The target was a DUF952 domain-containing protein from Streptomyces, possibly a single domain of it: MLYHVVALGNWLADAHLPYAPASLAKDGSVHCSPSEEATLAAATRFHGGVTGPLVALLIDETRLDASVKWVAPAPGSPLAQAPGALFPRVLGPVNRDAVVGLMEIVRDEDGRARELVPRN

The starting binder was a 122-residue nanobody: EVQLVESGGGLVQPGRSLTLSCAASGFTNPIYVMGWYRQAPGKQRELVAAIFVVLISYADSVKGRFTISRDNAKNSIYLQMNSLRPEDTALYYCALILIVGPPSPEESKDYWGQGTQVTVSS

Folding the sequences together gives this model.
């Protein structure tokens, strides 16, 4: 199971198209997390300024059209907390039928992501 | 089959209000988003407001003026549009978007109504 943090409105903006966030144009990949703990860390680090609902997409990598590459975090990254930690990158747009669930990312008053809550 | 029936569009003066309604039927997937998109002539379709369970998202241009709501018993959503501006003139579409992949190959991931015209004329 791969996790991807996104503002709900950005997920829905082009709902009729494969999902192509800005990182895809920038570095050729969609940045994902391997676990719920890593997802909360990424949400806190990179999405603390988002003013609408923040969600995690649950991605079944066996349903992806694009390939997945596992990479070490960038040197000096706050996500580089353990030697050998690897993070998945989807090397193309995410076909929306690869998304098998959606969780709300609950943030506290200072913007820290504290909990993933399943929404159905 | 999935049906989305929209109503409530019309011609209004700037500063006035309208309420759009959309009733959805003919679907069995329990995990979906409903929302409003709009398309002005010569522009791309844009998200206006969406509701997923308790989560609500608005386009920045409508925050504070528009309110989306849902009646689960009727599988209906509403868009209360206050303080309307000429820039809100567009064809407004109701949409139903499945979050989980299609349950069968013949089913679409997204469904759209025919649209209801909103014209705000000074």
């Amino acid at each position: 199971m791969l996790y991807h943090v996104v503002a709900l409105g950005n997920w829905l903006a082009d709902a009729h198209l494969p999902y192509a966030p800005a990182s895809l144009a920038k570095d050729g990949s969609v940045h994902c997390s391997p676990s719920e703990e890593a997802t909360l860390a990424a949400a806190t680090r990179f999405h603390g300024g988002v003013t609408g609902p923040l969600v995690a997409l649950l991605i079944d990598e066996t349903r992806l059209d694009a390939s997945v590459k596992w990479v070490a975090p960038a040197p000096g990254s706050p996500l580089a907390q353990a030697p050998g930690a690897l993070f998945p990158r989807v090397l193309g747009p995410v076909n929306r039928d690869a998304v098998v669930g959606l969780m709300e990312i609950v943030r506290d008053e200072d913007g820290r992501a504290r909990e993933l809550v399943p929404r159905n | 089959e999935v049906q989305l029936v929209e109503s409530g569009g019309g011609l209004v003066q700037p500063g006035r209000s309208l309420t759009l309604s959309c009733a959805a039927s003919g679907f069995t997937n329990p995990i979906y988003v409903m929302g409003w998109y709009r398309q002005a002539p010569g522009k791309q379709r844009e998200l206006v407001a969406a509701i997923f369970v308790v989560l609500i998202s608005y386009a920045d241009s409508v925050k504070g003026r528009f309110t989306i709501s849902r009646d689960n018993a009727k599988n209906s959503i509403y868009l209360q549009m206050n303080s309307l501006r000429p820039e809100d003139t567009a064809l407004y579409y109701c949409a139903l978007i499945l979050i989980v992949g299609p349950p069968s190959p013949e089913e679409s991931k997204d469904y759209w109504g025919q649209g209801t015209q909103v014209t705000v004329s000074s």

The site took in a helix and the following loop near the target's N-terminus (L8, G9, L12, A15, H16), loop residue P53, helical R96 and D97, strand residues L102 and E104, and the C-terminal R119 and N120. The binder began with CDR1 V33 and framework Y37 and L47 gathered around target L12. CDR2 lay against target L8, P53, L102, E104 and R119, while CDR3 reached A15, H16, R96, D97 and L102. Numbering is sequential along each chain and follows no antibody scheme.

However plausible, the structures and binding effects described here were computed, not measured.

Round 1 made the CDR2 substitution A50V, which pushed predicted binding sharply downward. Binder A50 had only grazed target L12, and with valine the nanobody could not be placed reliably. There may have been too little room for a branched side chain beside that leucine.

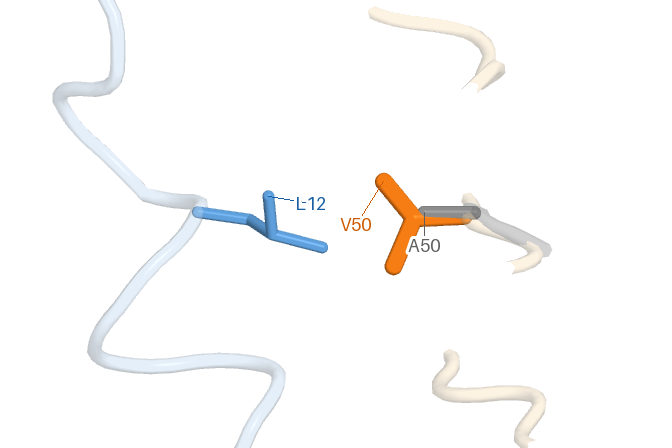
A50V is overlaid on the parent's pose beside target L12, with the old side chain gray, the new one orange and the target residue blue. In every panel, a dashed line is a polar contact in that particular model; the description keeps to bonds found in a majority of the models.

Round 2 tried S57R in CDR2, and by the model's reckoning the variant was a far weaker binder than the parent sequence. The serine had sat lightly against target L8 and G9. No dependable complex emerged with arginine, whose long, charged side chain was probably hard to accommodate against this nonpolar stretch of helix.

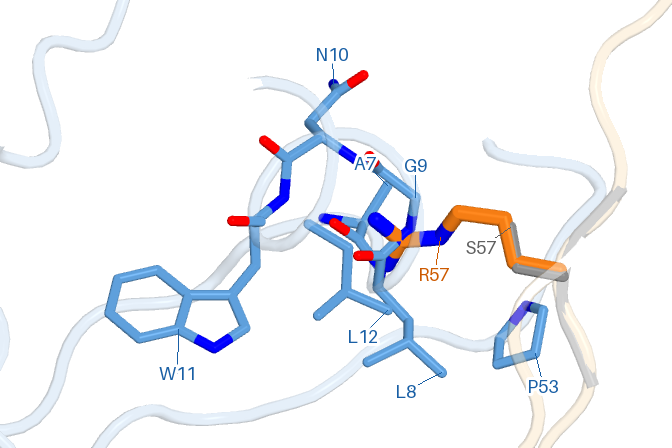
S57R is overlaid on the parent's pose near target L8, G9, W11, L12 and P53.

In round 3, S57G was predicted to hinder binding severely for this binder. Glycine removed the small side chain beside target L8 and G9, and the binding mode became uncertain. Since both a larger and a smaller residue fared badly, serine may have offered a useful compromise, fitting the space without making the backbone too flexible.

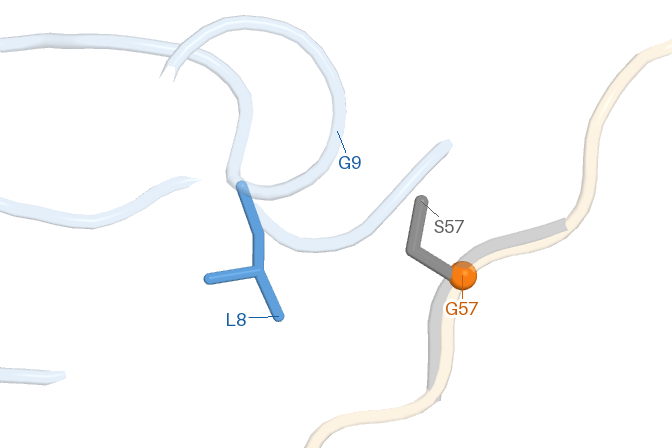
S57G is shown on the parent's pose with target L8 and G9.

Round 4 brought L55M in CDR2, and the variant's modelled grip on the target was much looser than before. The leucine had rested against target L8, P53 and E104, whereas the methionine variant found no convincing position. Methionine is also hydrophobic, so leucine's compact, branched shape seems to have mattered.

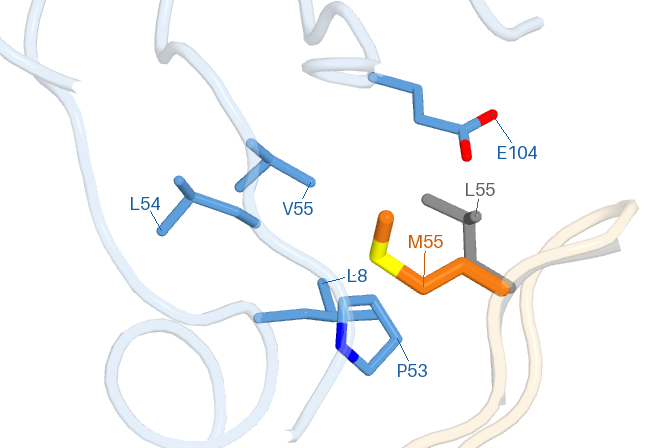
L55M is shown on the parent's pose among target L8, P53, L54, V55 and E104.

The computed binding call for V33I, in round 5, was essentially no change. Either side chain at this CDR1 position lay against target L12, so the extra carbon was tolerated. Binder P102 also picked up a contact with target R63, without evident benefit, and the parent sequence kept its valine.

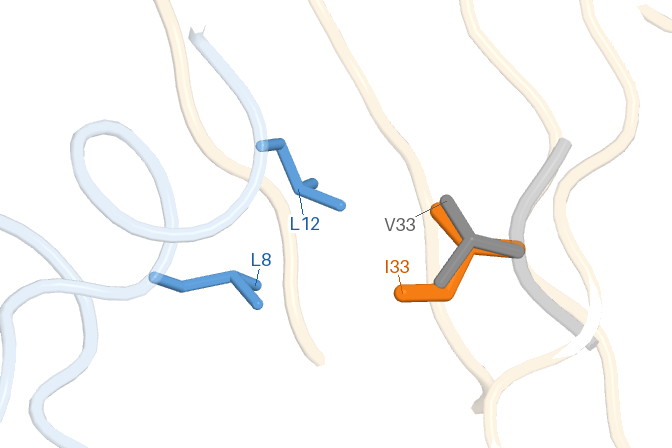
V33I is shown with target L8 and L12.

Round 6 took a pass at I97V in CDR3, which seemed to hurt predicted binding badly. Binder I97 had leaned on target A15, and shortening it by one carbon left no trustworthy complex. The longer side chain may have been needed to reach the target or to support CDR3.

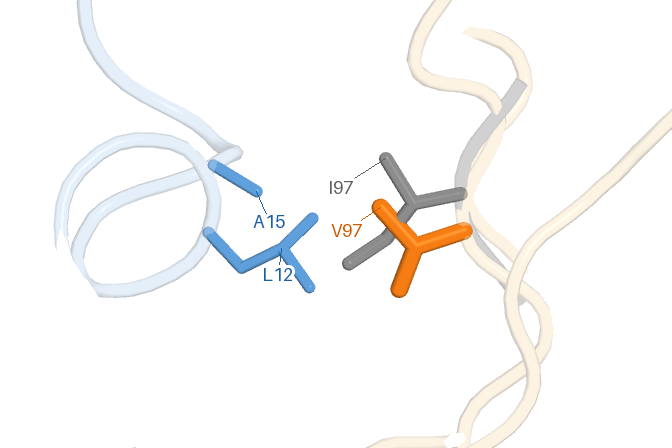
I97V is shown with target L12 and A15.

In round 7, I56M moved predicted binding basically nowhere. Both residues at this CDR2 position only brushed target P53, suggesting a side chain with little role in the interface. The substitution was not carried forward.

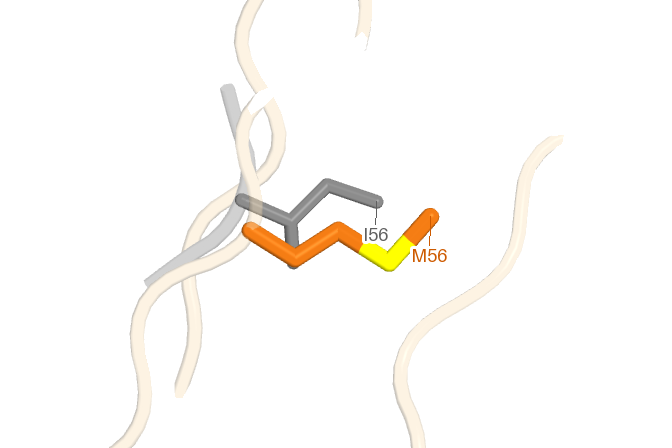
I56M is shown with no target residue close enough to be drawn.

Round 8 tested F52W in CDR2, which the model reckoned a much weaker binder than the parent sequence. The phenyl ring had nestled against target L102 and R119, a natural setting for an aromatic group. The tryptophan variant had no well-defined placement, perhaps because its fused rings were too broad for that space.

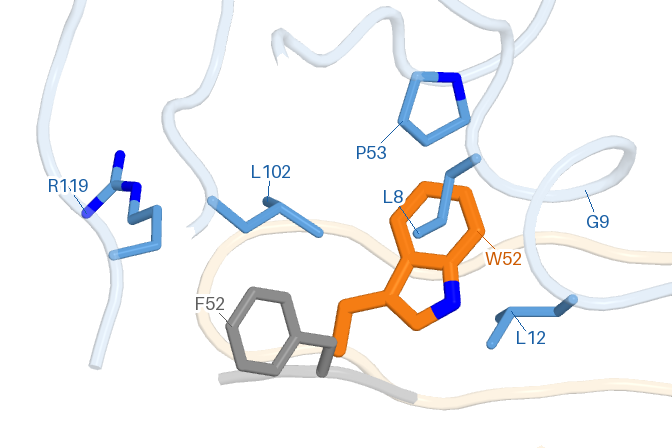
F52W is overlaid on the parent's pose among target L8, L12, P53, L102 and R119.

For this binder, round 9's L55F greatly hindered modelled binding. No credible arrangement replaced the leucine's contacts with target L8, P53 and E104. A rigid ring had now fared poorly alongside flexible methionine, which again pointed to shape over hydrophobicity alone.

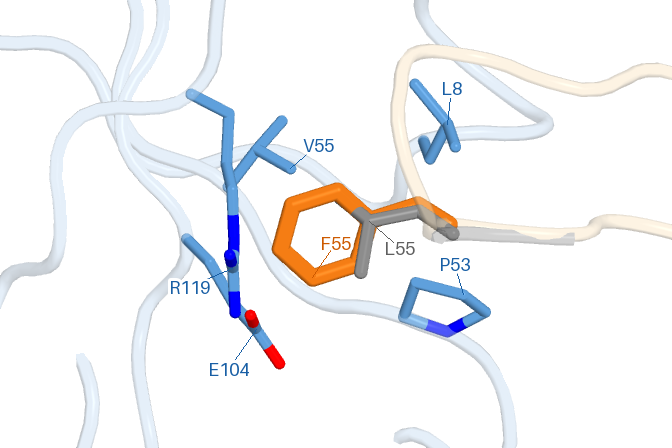
L55F is overlaid on the parent's pose near target L8, P53, V55, E104 and R119.

Round 10 introduced D110L in CDR3, and the variant's predicted grip was far tighter than before. The aspartate had contacted target H16, while leucine covered both A15 and H16. A nonpolar side chain plausibly suited the alanine methyl and the histidine ring, and avoided the cost of partly burying a charge.

The wider interface shifted too. Binder V53 gained contact with target R119, and binder S57 with target L8, while binder L55, I97 and I99 lost their contacts with target L8, A15 and L102, respectively. The benefit therefore may not have been purely local. D110L entered the parent sequence.

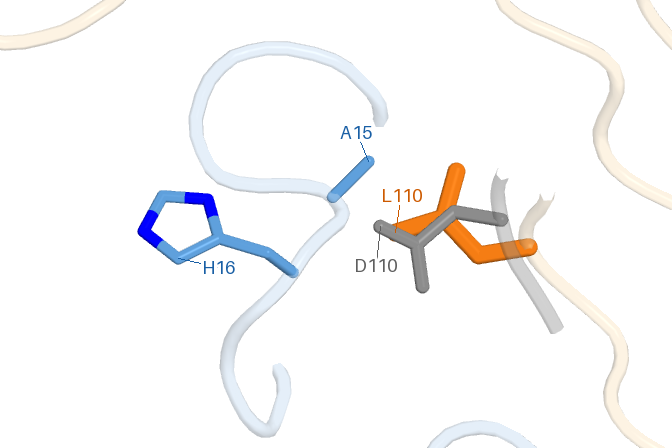
D110L is shown with target A15 and H16.

In round 11, the computed call for L55Y was a large loss. Binder L55 now lay against target P53 and E104, and the tyrosine variant could not be positioned with any certainty. Like methionine and phenylalanine, tyrosine apparently matched this surface less well than leucine, even with a hydroxyl to offer the nearby polar groups.

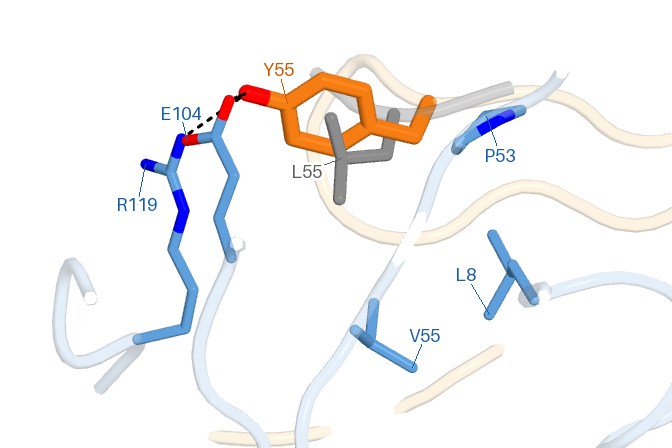
L55Y is shown among target L8, P53, V55, E104 and R119.

Round 12's look at K109Y in CDR3 suggested serious harm to predicted binding. The lysine had touched target R96 and D97 in the starting design but had no consistent partner in the current parent sequence. The tyrosine variant yielded no reliable complex, and the contacts did not explain why.

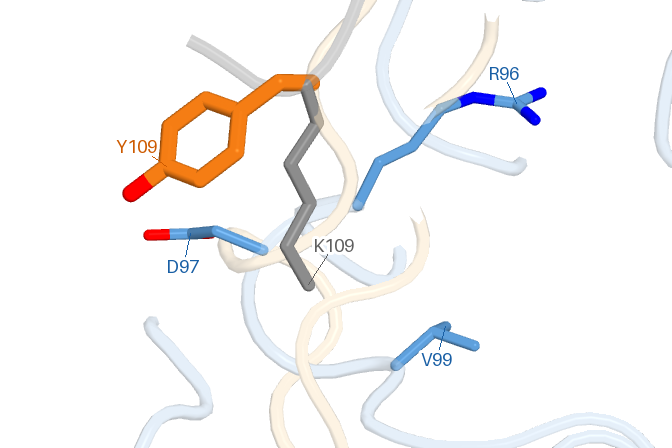
K109Y is shown on the parent's pose with target R96, D97 and V99.

Round 13 made P30N in CDR1, which pushed expected binding neither up nor down to any real degree. Proline and asparagine both merely skimmed target N120 at the edge of the site. Binder I99 regained its contact with target L102 to no apparent advantage, and P30 stayed.

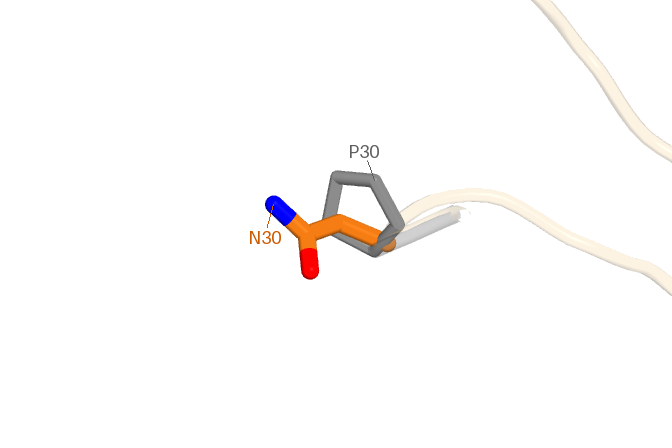
P30N is shown with no target residue near enough to be drawn.

By the model's reckoning, the P105A variant of round 14 was a far weaker binder than the parent sequence. Either residue at this CDR3 position made only glancing contact with target R63, but elsewhere binder I99 came away from target W11. Proline restricts the backbone, so it may have held the loop in a shape that presented I99 to the target.

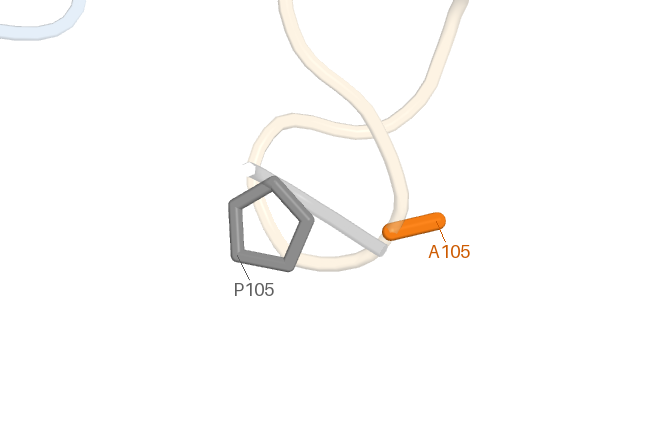
P105A is shown with the earlier binder laid onto the new pose and no target residue within drawing distance.

Round 15 tried V53S in CDR2, which was predicted to help this binder's binding. Serine preserved the valine's contact with target R119 and added a hydrogen bond to the backbone of target N120. A small hydroxyl side chain probably suited the polar C-terminus better than a hydrophobic one. V53S joined D110L in the parent sequence.

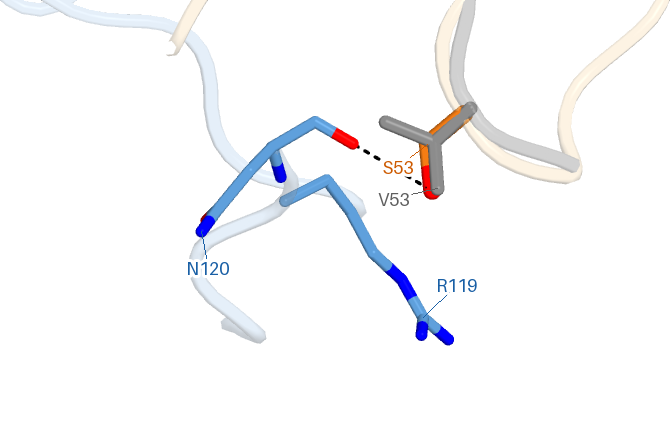
V53S is shown with target R119 and N120.

With E107R in round 16, the modelled grip on the target was tighter than before. This CDR3 glutamate had placed a negative charge near target D97. Arginine formed a salt bridge with that aspartate and lay against both it and target R63. In addition, binder I99 gained contact with target V99, and the backbone of binder E106 made a hydrogen bond to target R63.

The new arginine was itself close to a like charge in target R63, but the salt bridge and added contacts appeared to outweigh that cost. E107R was carried forward.

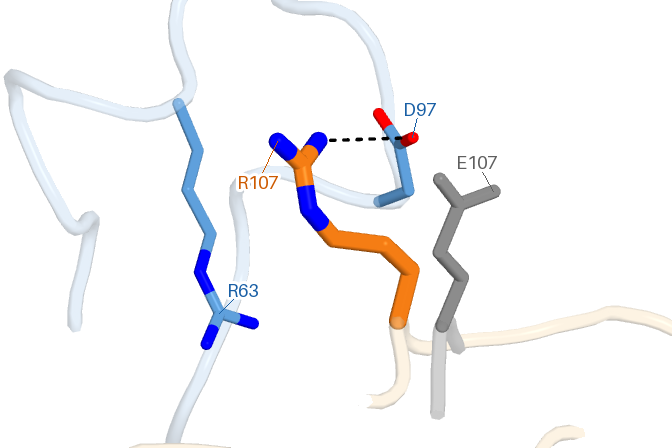
E107R is shown with target R63 and D97.

The predicted binding call for S108L in round 17 was a loss. This CDR3 serine had made a hydrogen bond to the backbone of target V99, whereas leucine lay against target R96 and D97. Binder I99 also traded target V99 for L102. Nonpolar bulk beside two charged residues was probably a poor exchange for the hydrogen bond, and S108 was retained.

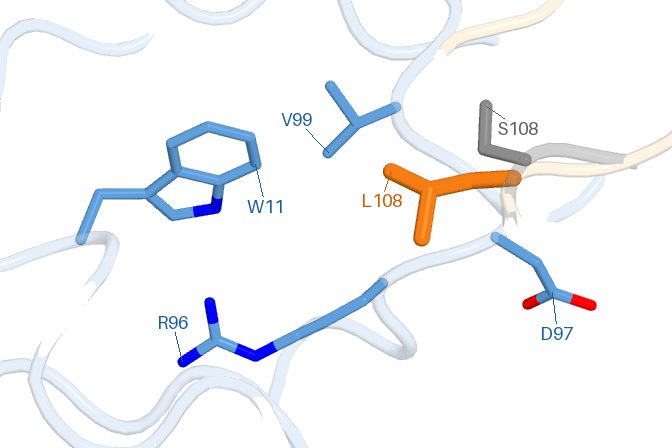
S108L is shown with target W11, R96, D97 and V99.

Round 18 looked at F52Y, which seemed about neutral for computed binding. Tyrosine kept the ring against target L102 and R119 and made hydrogen bonds to both backbones, while binder V33 gained contact with target W11. The position thus accepted a second single-ring residue where it had not accepted tryptophan. The new bonds may only have repaid the cost of taking the hydroxyl out of water, and F52 stayed.

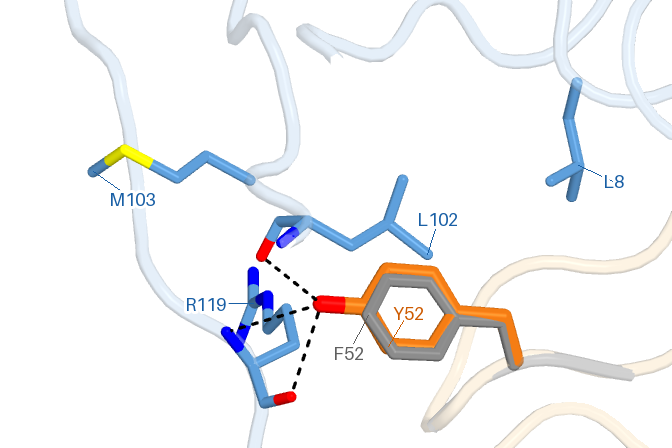
F52Y is shown with target L8, L102, M103 and R119.

The best design of the series was D110L/V53S/E107R, predicted with a confident interface to bind far better than the start: EVQLVESGGGLVQPGRSLTLSCAASGFTNPIYVMGWYRQAPGKQRELVAAIFSVLISYADSVKGRFTISRDNAKNSIYLQMNSLRPEDTALYYCALILIVGPPSPERSKLYWGQGTQVTVSS

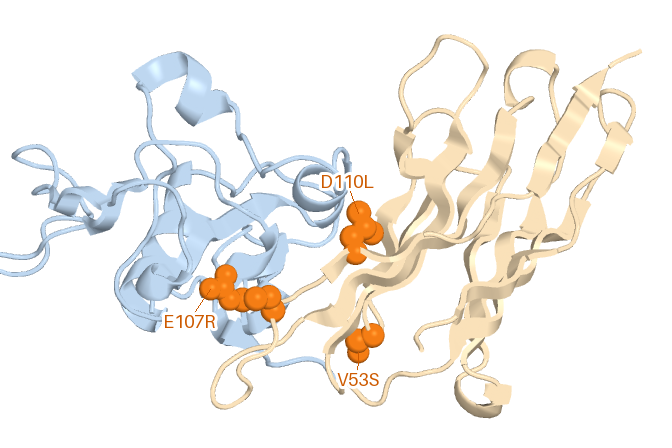
The whole final complex is shown with the target pale blue, the binder pale orange and the side chains of D110L/V53S/E107R as orange spheres.

For this target, the predictions favored closely fitted nonpolar contacts. Binder V33 and L47 met target L12, whose backbone took a hydrogen bond from binder Y37, and binder I99 lay across target W11, V99, V100 and G101. Of those binder positions only 33 was varied, and it accepted isoleucine. The favored side chains elsewhere were a single aromatic ring at 52 against target L102 and R119, leucine at 55 against target P53 and E104, and leucine at 110 over target A15 and H16, which gave the largest predicted gain.

Around those contacts, the predictions favored matched polar groups: arginine at binder position 107 for target D97, serine at 108 for the backbone of target V99, and serine at 53 beside target R119, although its hydrogen bond to target N120 was not evident in the final model. Target R63 was held by the backbones of binder V100, S104 and E106, which suggested that the shape of CDR3 was worth preserving.

The predictions argued against valine at binder position 50, tryptophan at 52, methionine or an aromatic ring at 55, and leucine at 108, and preferred the replacements to the original acidic residues at 107 and 110. They also favored keeping binder S57, I97, P105 and K109. Several of these residues had little contact with the target when they were changed, so sparse contact was no assurance that a position was free to vary.